Side-chain variants of a nanobody against a Campylobacterota plasmid stabilization protein

The site on this plasmid stabilization protein from Campylobacterota mixes charged, polar and aromatic side chains across strands, loops and helices. A binder has to displace water from this uneven surface and repay the cost with contacts of its own. Here a nanobody (VHH) was edited stepwise, with each mutant made from and compared with the best design so far, called the baseline. All structures and effects on binding were predicted by computation, and none was measured.

Target sequence: MKIIHKPTFSQQLKQIIEYIAQDKPSASMNFKNKLKENINLIPNNPYQYEQSQYFDNKNIRNMTFKKYTIVYRVRPIKQEIEILRIFKQNKPPQQ

Starting nanobody: EVQLVESGGRLVRTGGSLRLSCAASGLTSSDDITSWFRQAPGKEREVVADIESEDGDAWHADFVKGRFTISRDNAKNTVYLQMNSLKPEDTAVYYCARTEFPPGYRSRHWGQGTQVTVSS

Co-folded model of the target and the binder:
Amino acid sequence: MKIIHKPTFSQQLKQIIEYIAQDKPSASMNFKNKLKENINLIPNNPYQYEQSQYFDNKNIRNMTFKKYTIVYRVRPIKQEIEILRIFKQNKPPQQ
Amino acid sequence: EVQLVESGGRLVRTGGSLRLSCAASGLTSSDDITSWFRQAPGKEREVVADIESEDGDAWHADFVKGRFTISRDNAKNTVYLQMNSLKPEDTAVYYCARTEFPPGYRSRHWGQGTQVTVSS
């Protein structure tokens, strides 16, 4: 499966990397590299992570990484995985 | 407060067309994904299509295969579902839902639904 980074994801990741780098540049590089490794493993088992509570769509999944949530979509017919968003995991959303 | 109002659902014959609208108010973010769902009586709700507000990138479920097209008008804060070549199995209540990013207090919002009925 091909991994596609949505522009919004790329922008959000850049902001997170810059935030981490303000105090600890080596931590930001490690975060970036480890995140890339985890994203690249998604095609091995695309449904291993929980369905995203934000979308009610079985093809949209949440991966948790170092207190961040990465939202991605599996597109099985196109053989694609779209990385949609990354954001810091909030306390549970109020219902 | 974000509010979504669907409209356009009605009775049509097989092969007919409808355009559904989802008008939004009270939006707090320009980064959202809006989806159409449908639910027939006794069946699970299923996603039909979604669209990103920022770049207009759209996704459609395979079972609507070129018959339905999601679109947007950001100036009116409205998302549309153009439904063509309607079949009786398309009969359902259609809902729109919007998820704003980053998620915070109540990040997903639902409309009330609009009934689409496709007769033989």

Residues are numbered sequentially along each chain, not by an antibody scheme. The starting nanobody could not be placed reliably on the target.

The first mutant, Phe101 to Arg in the binder's CDR3 loop, scored below the baseline. An aromatic ring gave way to a flexible, positively charged chain, but neither design had a dependable pose from which to read a cause.

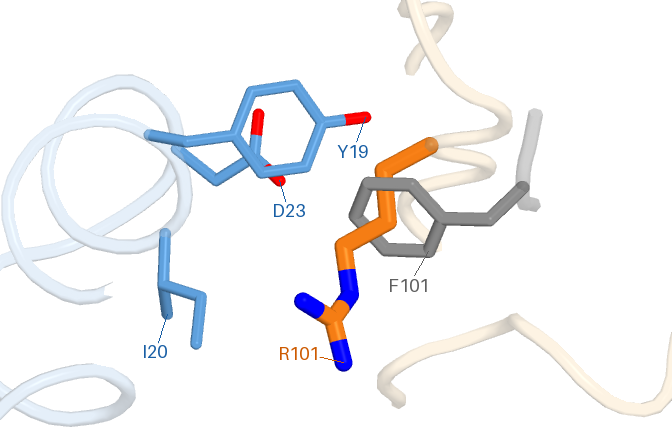
Phe101 to Arg is shown with the old binder overlaid on the new pose, the old side chain gray, the new one orange, and target Tyr19, Ile20 and Asp23 blue. Only one of the repeated predictions is pictured each time, with dashes for its possible hydrogen bonds; the description keeps to bonds found in a majority of the models.

Combining Phe101 to Gln with Pro103 to Ile, both in CDR3, was predicted to impair binding. The loop lost an aromatic ring and proline's backbone restraint together. Its placement remained uncertain, and neither edit could be singled out.

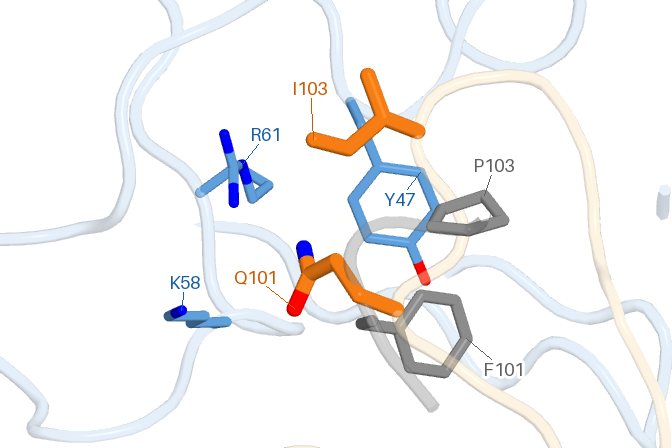
Phe101 to Gln and Pro103 to Ile appear with target Tyr47, Lys58 and Arg61, the old binder overlaid on the new pose.

Pro103 to Gly was inferior by the score. Glycine may have loosened CDR3, although there were no trustworthy contacts to support an explanation.

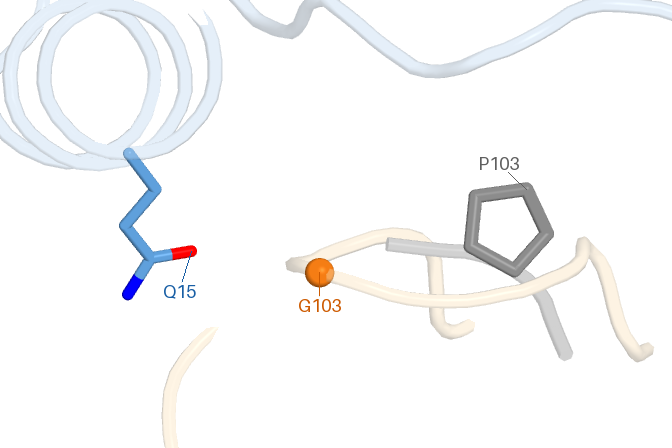
Pro103 to Gly appears with target Gln15, the old binder overlaid on the new pose.

Asp32 to Ser, in CDR1, was predicted to improve binding greatly and entered the baseline. The nanobody now adopted a well-defined pose, in which Ser32 only grazed target Arg85. So slight a contact hardly explained the gain; removing a negative charge from an acidic stretch of the binder may have mattered more.

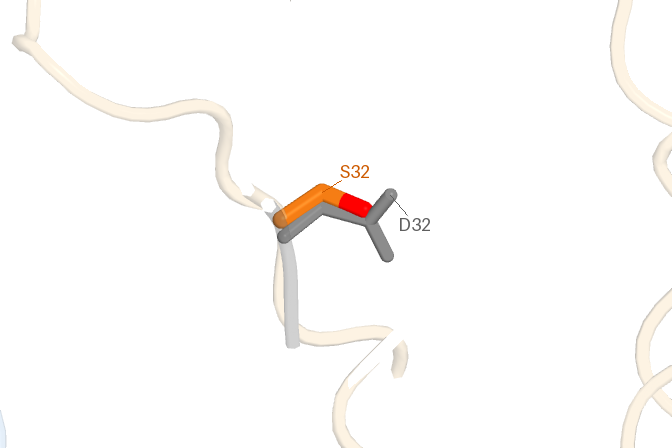
Asp32 to Ser is shown with no target residue near enough to draw.

On this background, Pro103 to Ile scored below the baseline. The proline had rested against target Tyr54 and Phe87. Isoleucine kept those contacts and reached target Phe55, but binder Asp31 lost its hydrogen bond to target Gln12. Proline's hold on the loop shape may have been worth more than the added packing.

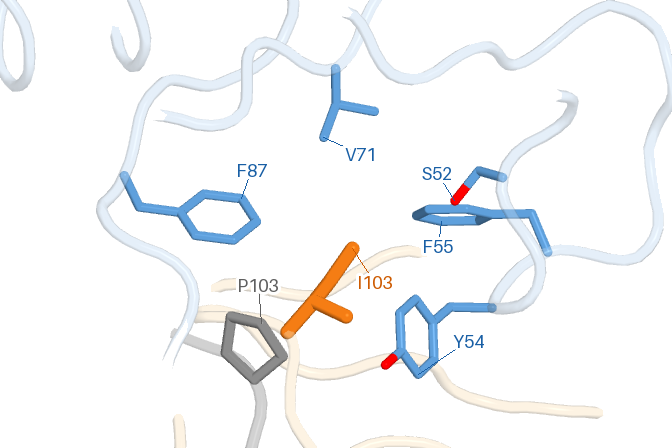
Pro103 to Ile is shown among target Tyr54, Phe55 and Phe87.

Glu54 to Leu in CDR2, together with Tyr105 to Leu in CDR3, was predicted to be advantageous, and both edits were carried forward. Binder position 54 only brushed target Thr8 before and after. Tyr105 had grazed target Gln94, whereas Leu105 had no consistent partner, and the hydrogen bond from binder Asp31 to target Gln12 disappeared. These contacts neither accounted for the gain nor showed which edit supplied it.

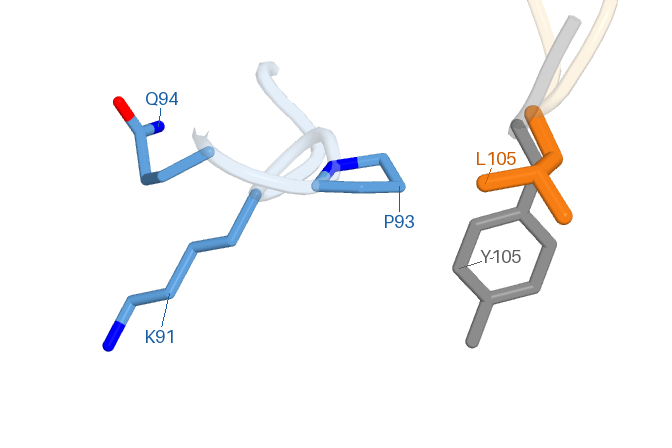
Tyr105 to Leu is shown near target Lys91, Pro93 and Gln94.

Arg106 to Val, in CDR3, scored above the baseline and was retained. The arginine had made no lasting contact, while valine packed against target Tyr54, Phe87 and Gln89 and formed a backbone hydrogen bond to Gln89. Binder Leu105 also reached target Gln89, and binder Trp59 met target Arg75, as binder Pro103 withdrew from the aromatic rings. A compact nonpolar side chain apparently suited this patch better than a long charged one.

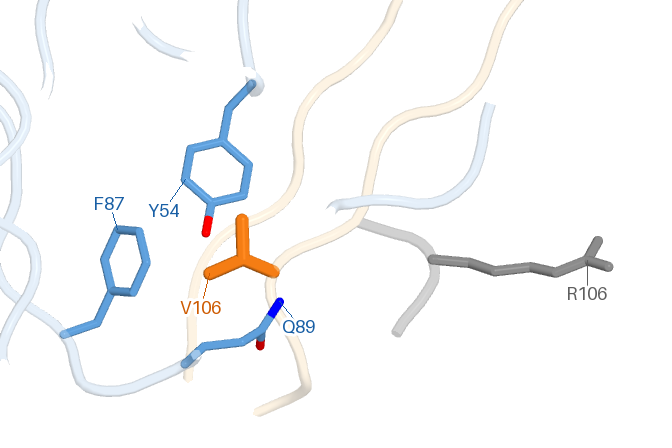
Arg106 to Val appears with target Tyr54, Phe87 and Gln89, the old binder overlaid on the new pose.

Phe101 to Asp was predicted to be severely damaging. The phenyl ring had lain against target Phe55, Arg85 and Phe87, and the mutant could no longer be positioned reliably. Although aspartate can pair with arginine, a small charged group was probably a poor substitute among aromatic neighbours.

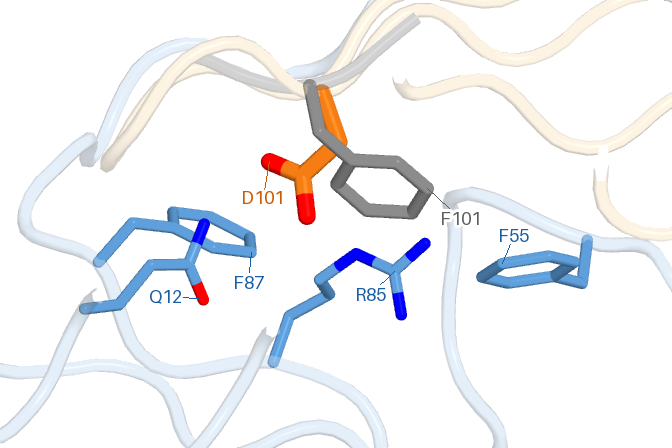
Phe101 to Asp appears with target Phe55, Arg85 and Phe87, the mutant overlaid on the earlier design's pose.

The mutant carrying Glu52 to Asp in CDR2 and Arg108 to Lys in CDR3 was inferior by the score. Both salt bridges survived, from position 52 to target Arg85 and from position 108 to target Asp56. Lysine, however, lacked arginine's hydrogen bond to the target Tyr54 backbone and its packing against target Pro93. Binder Leu105 and the Val106 backbone also let go of target Gln89, though new packing appeared elsewhere. Conserving charge was evidently insufficient for at least one of the edits.

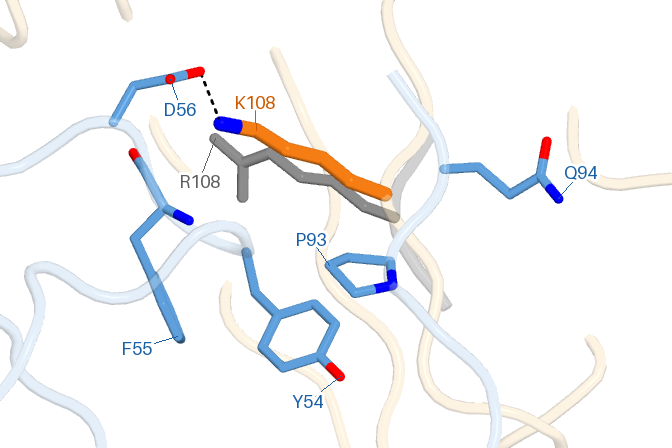
Arg108 to Lys is shown with target Tyr54, Phe55, Asp56 and Pro93.

Thr99 to Val with Leu105 to Tyr, both in CDR3, was predicted to be tolerated, scoring about level with the baseline, which was kept. Valine gave up threonine's hydrogen bond to the target Tyr54 backbone but packed against that residue as well as target Phe55. Tyr105 merely skimmed target Phe87, and binder positions 105 and 106 left target Gln89. Gains that included a salt bridge from binder Asp57 to target Arg75 may have offset the losses.

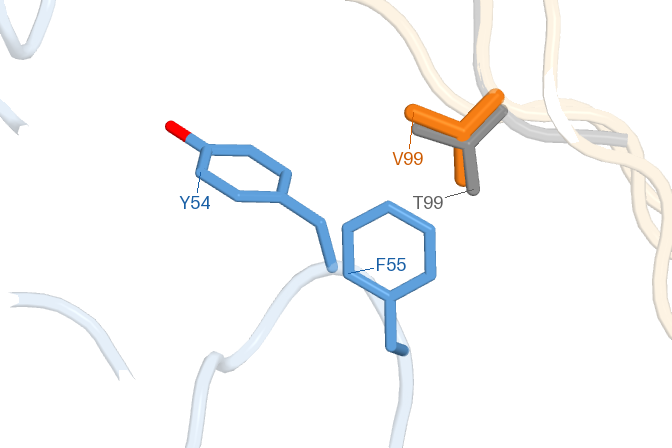
Thr99 to Val is shown beside target Tyr54 and Phe55.

Asp55 to Tyr in CDR2, paired with Phe101 to Tyr, scored far below the baseline. Binder Asp55 had formed a salt bridge with target Lys6, and Phe101 had sat against target Phe55, Arg85 and Phe87. The mutant had no dependable pose. Losing the charge pair, adding a hydroxyl to the packed ring, or both could have been responsible.

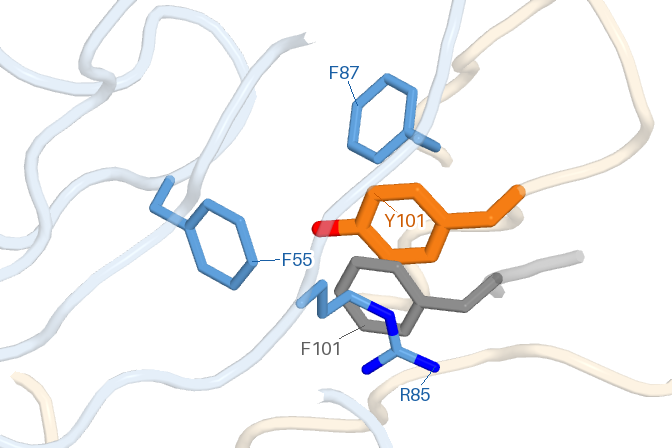
Phe101 to Tyr is shown with target Phe55, Arg85 and Phe87.

Asp55 to Tyr with Arg108 to His was predicted to impair binding greatly. The new tyrosine traded the salt bridge to target Lys6 for packing against target Pro7, Thr8 and Gln11. Histidine held on to target Tyr54 but not to Phe55, Asp56 or Pro93, and backbone hydrogen bonds from binder Ala58 and Val106 were lost. The new packing seemingly could not replace these interactions, though the edits were not separated.

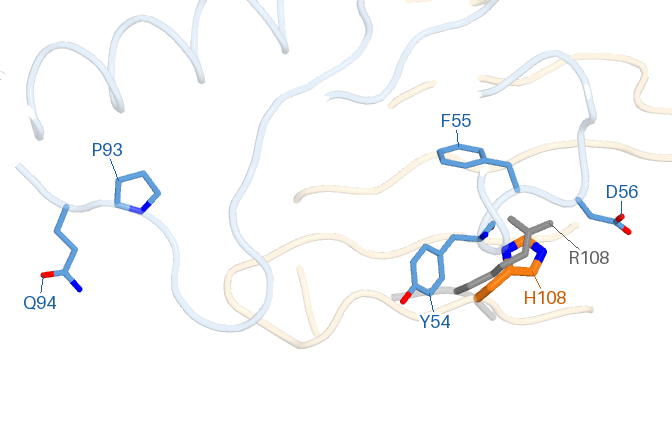
Arg108 to His is shown with target Tyr54, Phe55, Asp56 and Pro93.

Asp50 to Gly in CDR2 and Thr99 to Glu in CDR3 together gave a mutant far inferior by the score. Asp50 had paired with target Arg73, while Thr99 had bonded to the target Tyr54 backbone and touched target Phe55. No reliable placement remained. Removing the salt bridge and putting a carboxylate beside aromatic rings were both plausible causes.

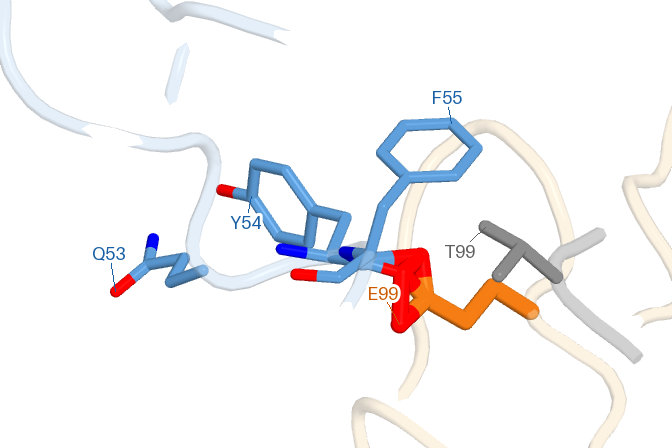
Thr99 to Glu is shown near target Gln53, Tyr54 and Phe55.

Ser32 to Asn with Arg108 to Tyr was predicted to be highly damaging. Neither side chain at binder position 32 engaged the target consistently. Of the arginine's contacts, tyrosine kept only the packing against target Phe55; the pose shifted, and binder Leu105 and Val106 left target Gln89. Loss of the arginine's polar network was a likely cause, but a contribution from Asn32 could not be excluded.

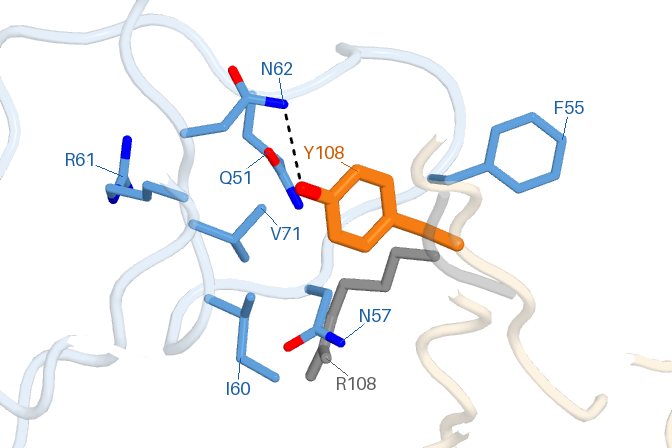
Arg108 to Tyr appears with target Gln51, Phe55, Asn57 and Ile60, the old binder overlaid on the new pose.

Trp59 to Tyr, in CDR2, scored below the baseline. Tryptophan had spanned target Arg73 and Arg75, whereas tyrosine reached only Arg73. Binder Ala58 lost its backbone hydrogen bond to target Arg75 and binder Val47 left target Asn57, although binder Trp110 gained contact with target Asp56. The broader indole ring probably made a better platform for the arginines.

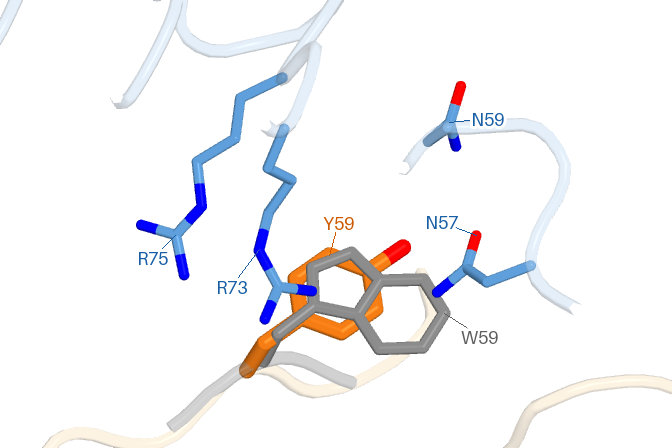
Trp59 to Tyr is shown with target Asn57, Arg73 and Arg75.

Reverting binder Leu54 to Glu was predicted to impair binding greatly. Either residue only brushed target Thr8, and the loss of packing between binder Leu105 and target Gln89 seemed too small to explain the result. This mutant did isolate position 54, suggesting that leucine had contributed to the earlier paired gain, perhaps by reducing the negative charge crowded into CDR2.

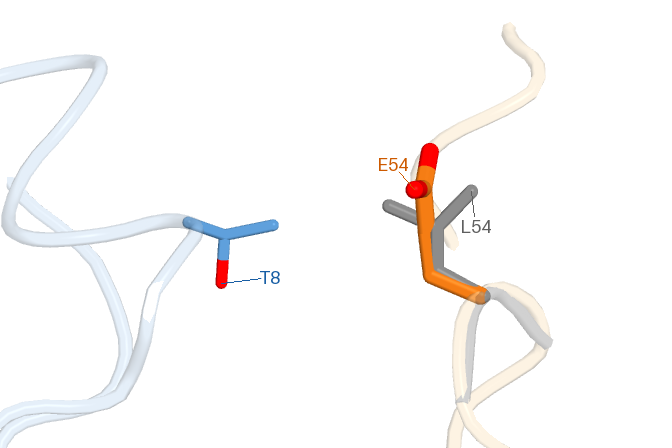
Leu54 to Glu is shown beside target Thr8.

Reverting Ser32 to Asp scored far below the baseline. Neither residue held a steady contact, and binder Leu105 again left target Gln89. The contacts gave no clear cause, but the result fitted an indirect cost of aspartate here, through charge or loop shape.

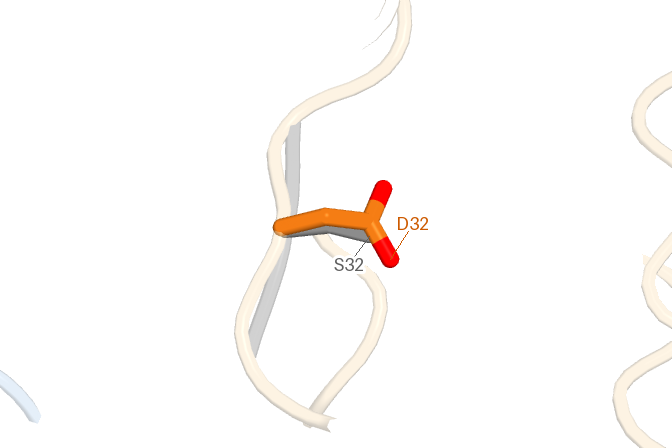
Ser32 to Asp is shown with no target residue within drawing range.

The best design overall was the baseline reached with Arg106 to Val, which also carried Asp32 to Ser, Glu54 to Leu and Tyr105 to Leu. It scored far above the starting nanobody, and its interface was predicted with confidence.

Final nanobody: EVQLVESGGRLVRTGGSLRLSCAASGLTSSDSITSWFRQAPGKEREVVADIESLDGDAWHADFVKGRFTISRDNAKNTVYLQMNSLKPEDTAVYYCARTEFPPGLVSRHWGQGTQVTVSS

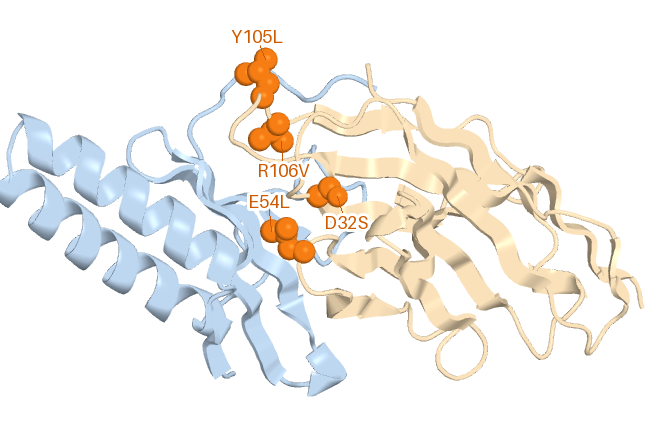
The whole final complex is shown with the target pale blue, the binder pale orange and the side chains that differ from the start as orange spheres.

The predictions favored a binder whose CDR3 covered the target's aromatic patch of Tyr54, Phe55 and Phe87. That meant a phenyl ring at binder position 101, a compact nonpolar residue at 106, and arginine at 108, which combined packing and hydrogen bonds to the target backbone with a salt bridge to target Asp56. Proline was preferred at 103 where tested, while valine at 99 and tyrosine at 105 were tolerated together. Around this core, acidic binder residues met basic target residues: Asp31 and Glu52 with Arg85, Asp50 with Arg73, and Asp55 and Asp57 with Lys6. A broad aromatic ring at binder position 59 covered target Arg73 and Arg75.

Negative charge was not favored everywhere. At binder positions 32 and 54, where an acid found no steady charged partner, serine and leucine were strongly preferred. The predictions also argued against charge at 101 and a smaller ring at 59 and, from paired edits only, against replacing binder Arg108, Asp50 or Asp55.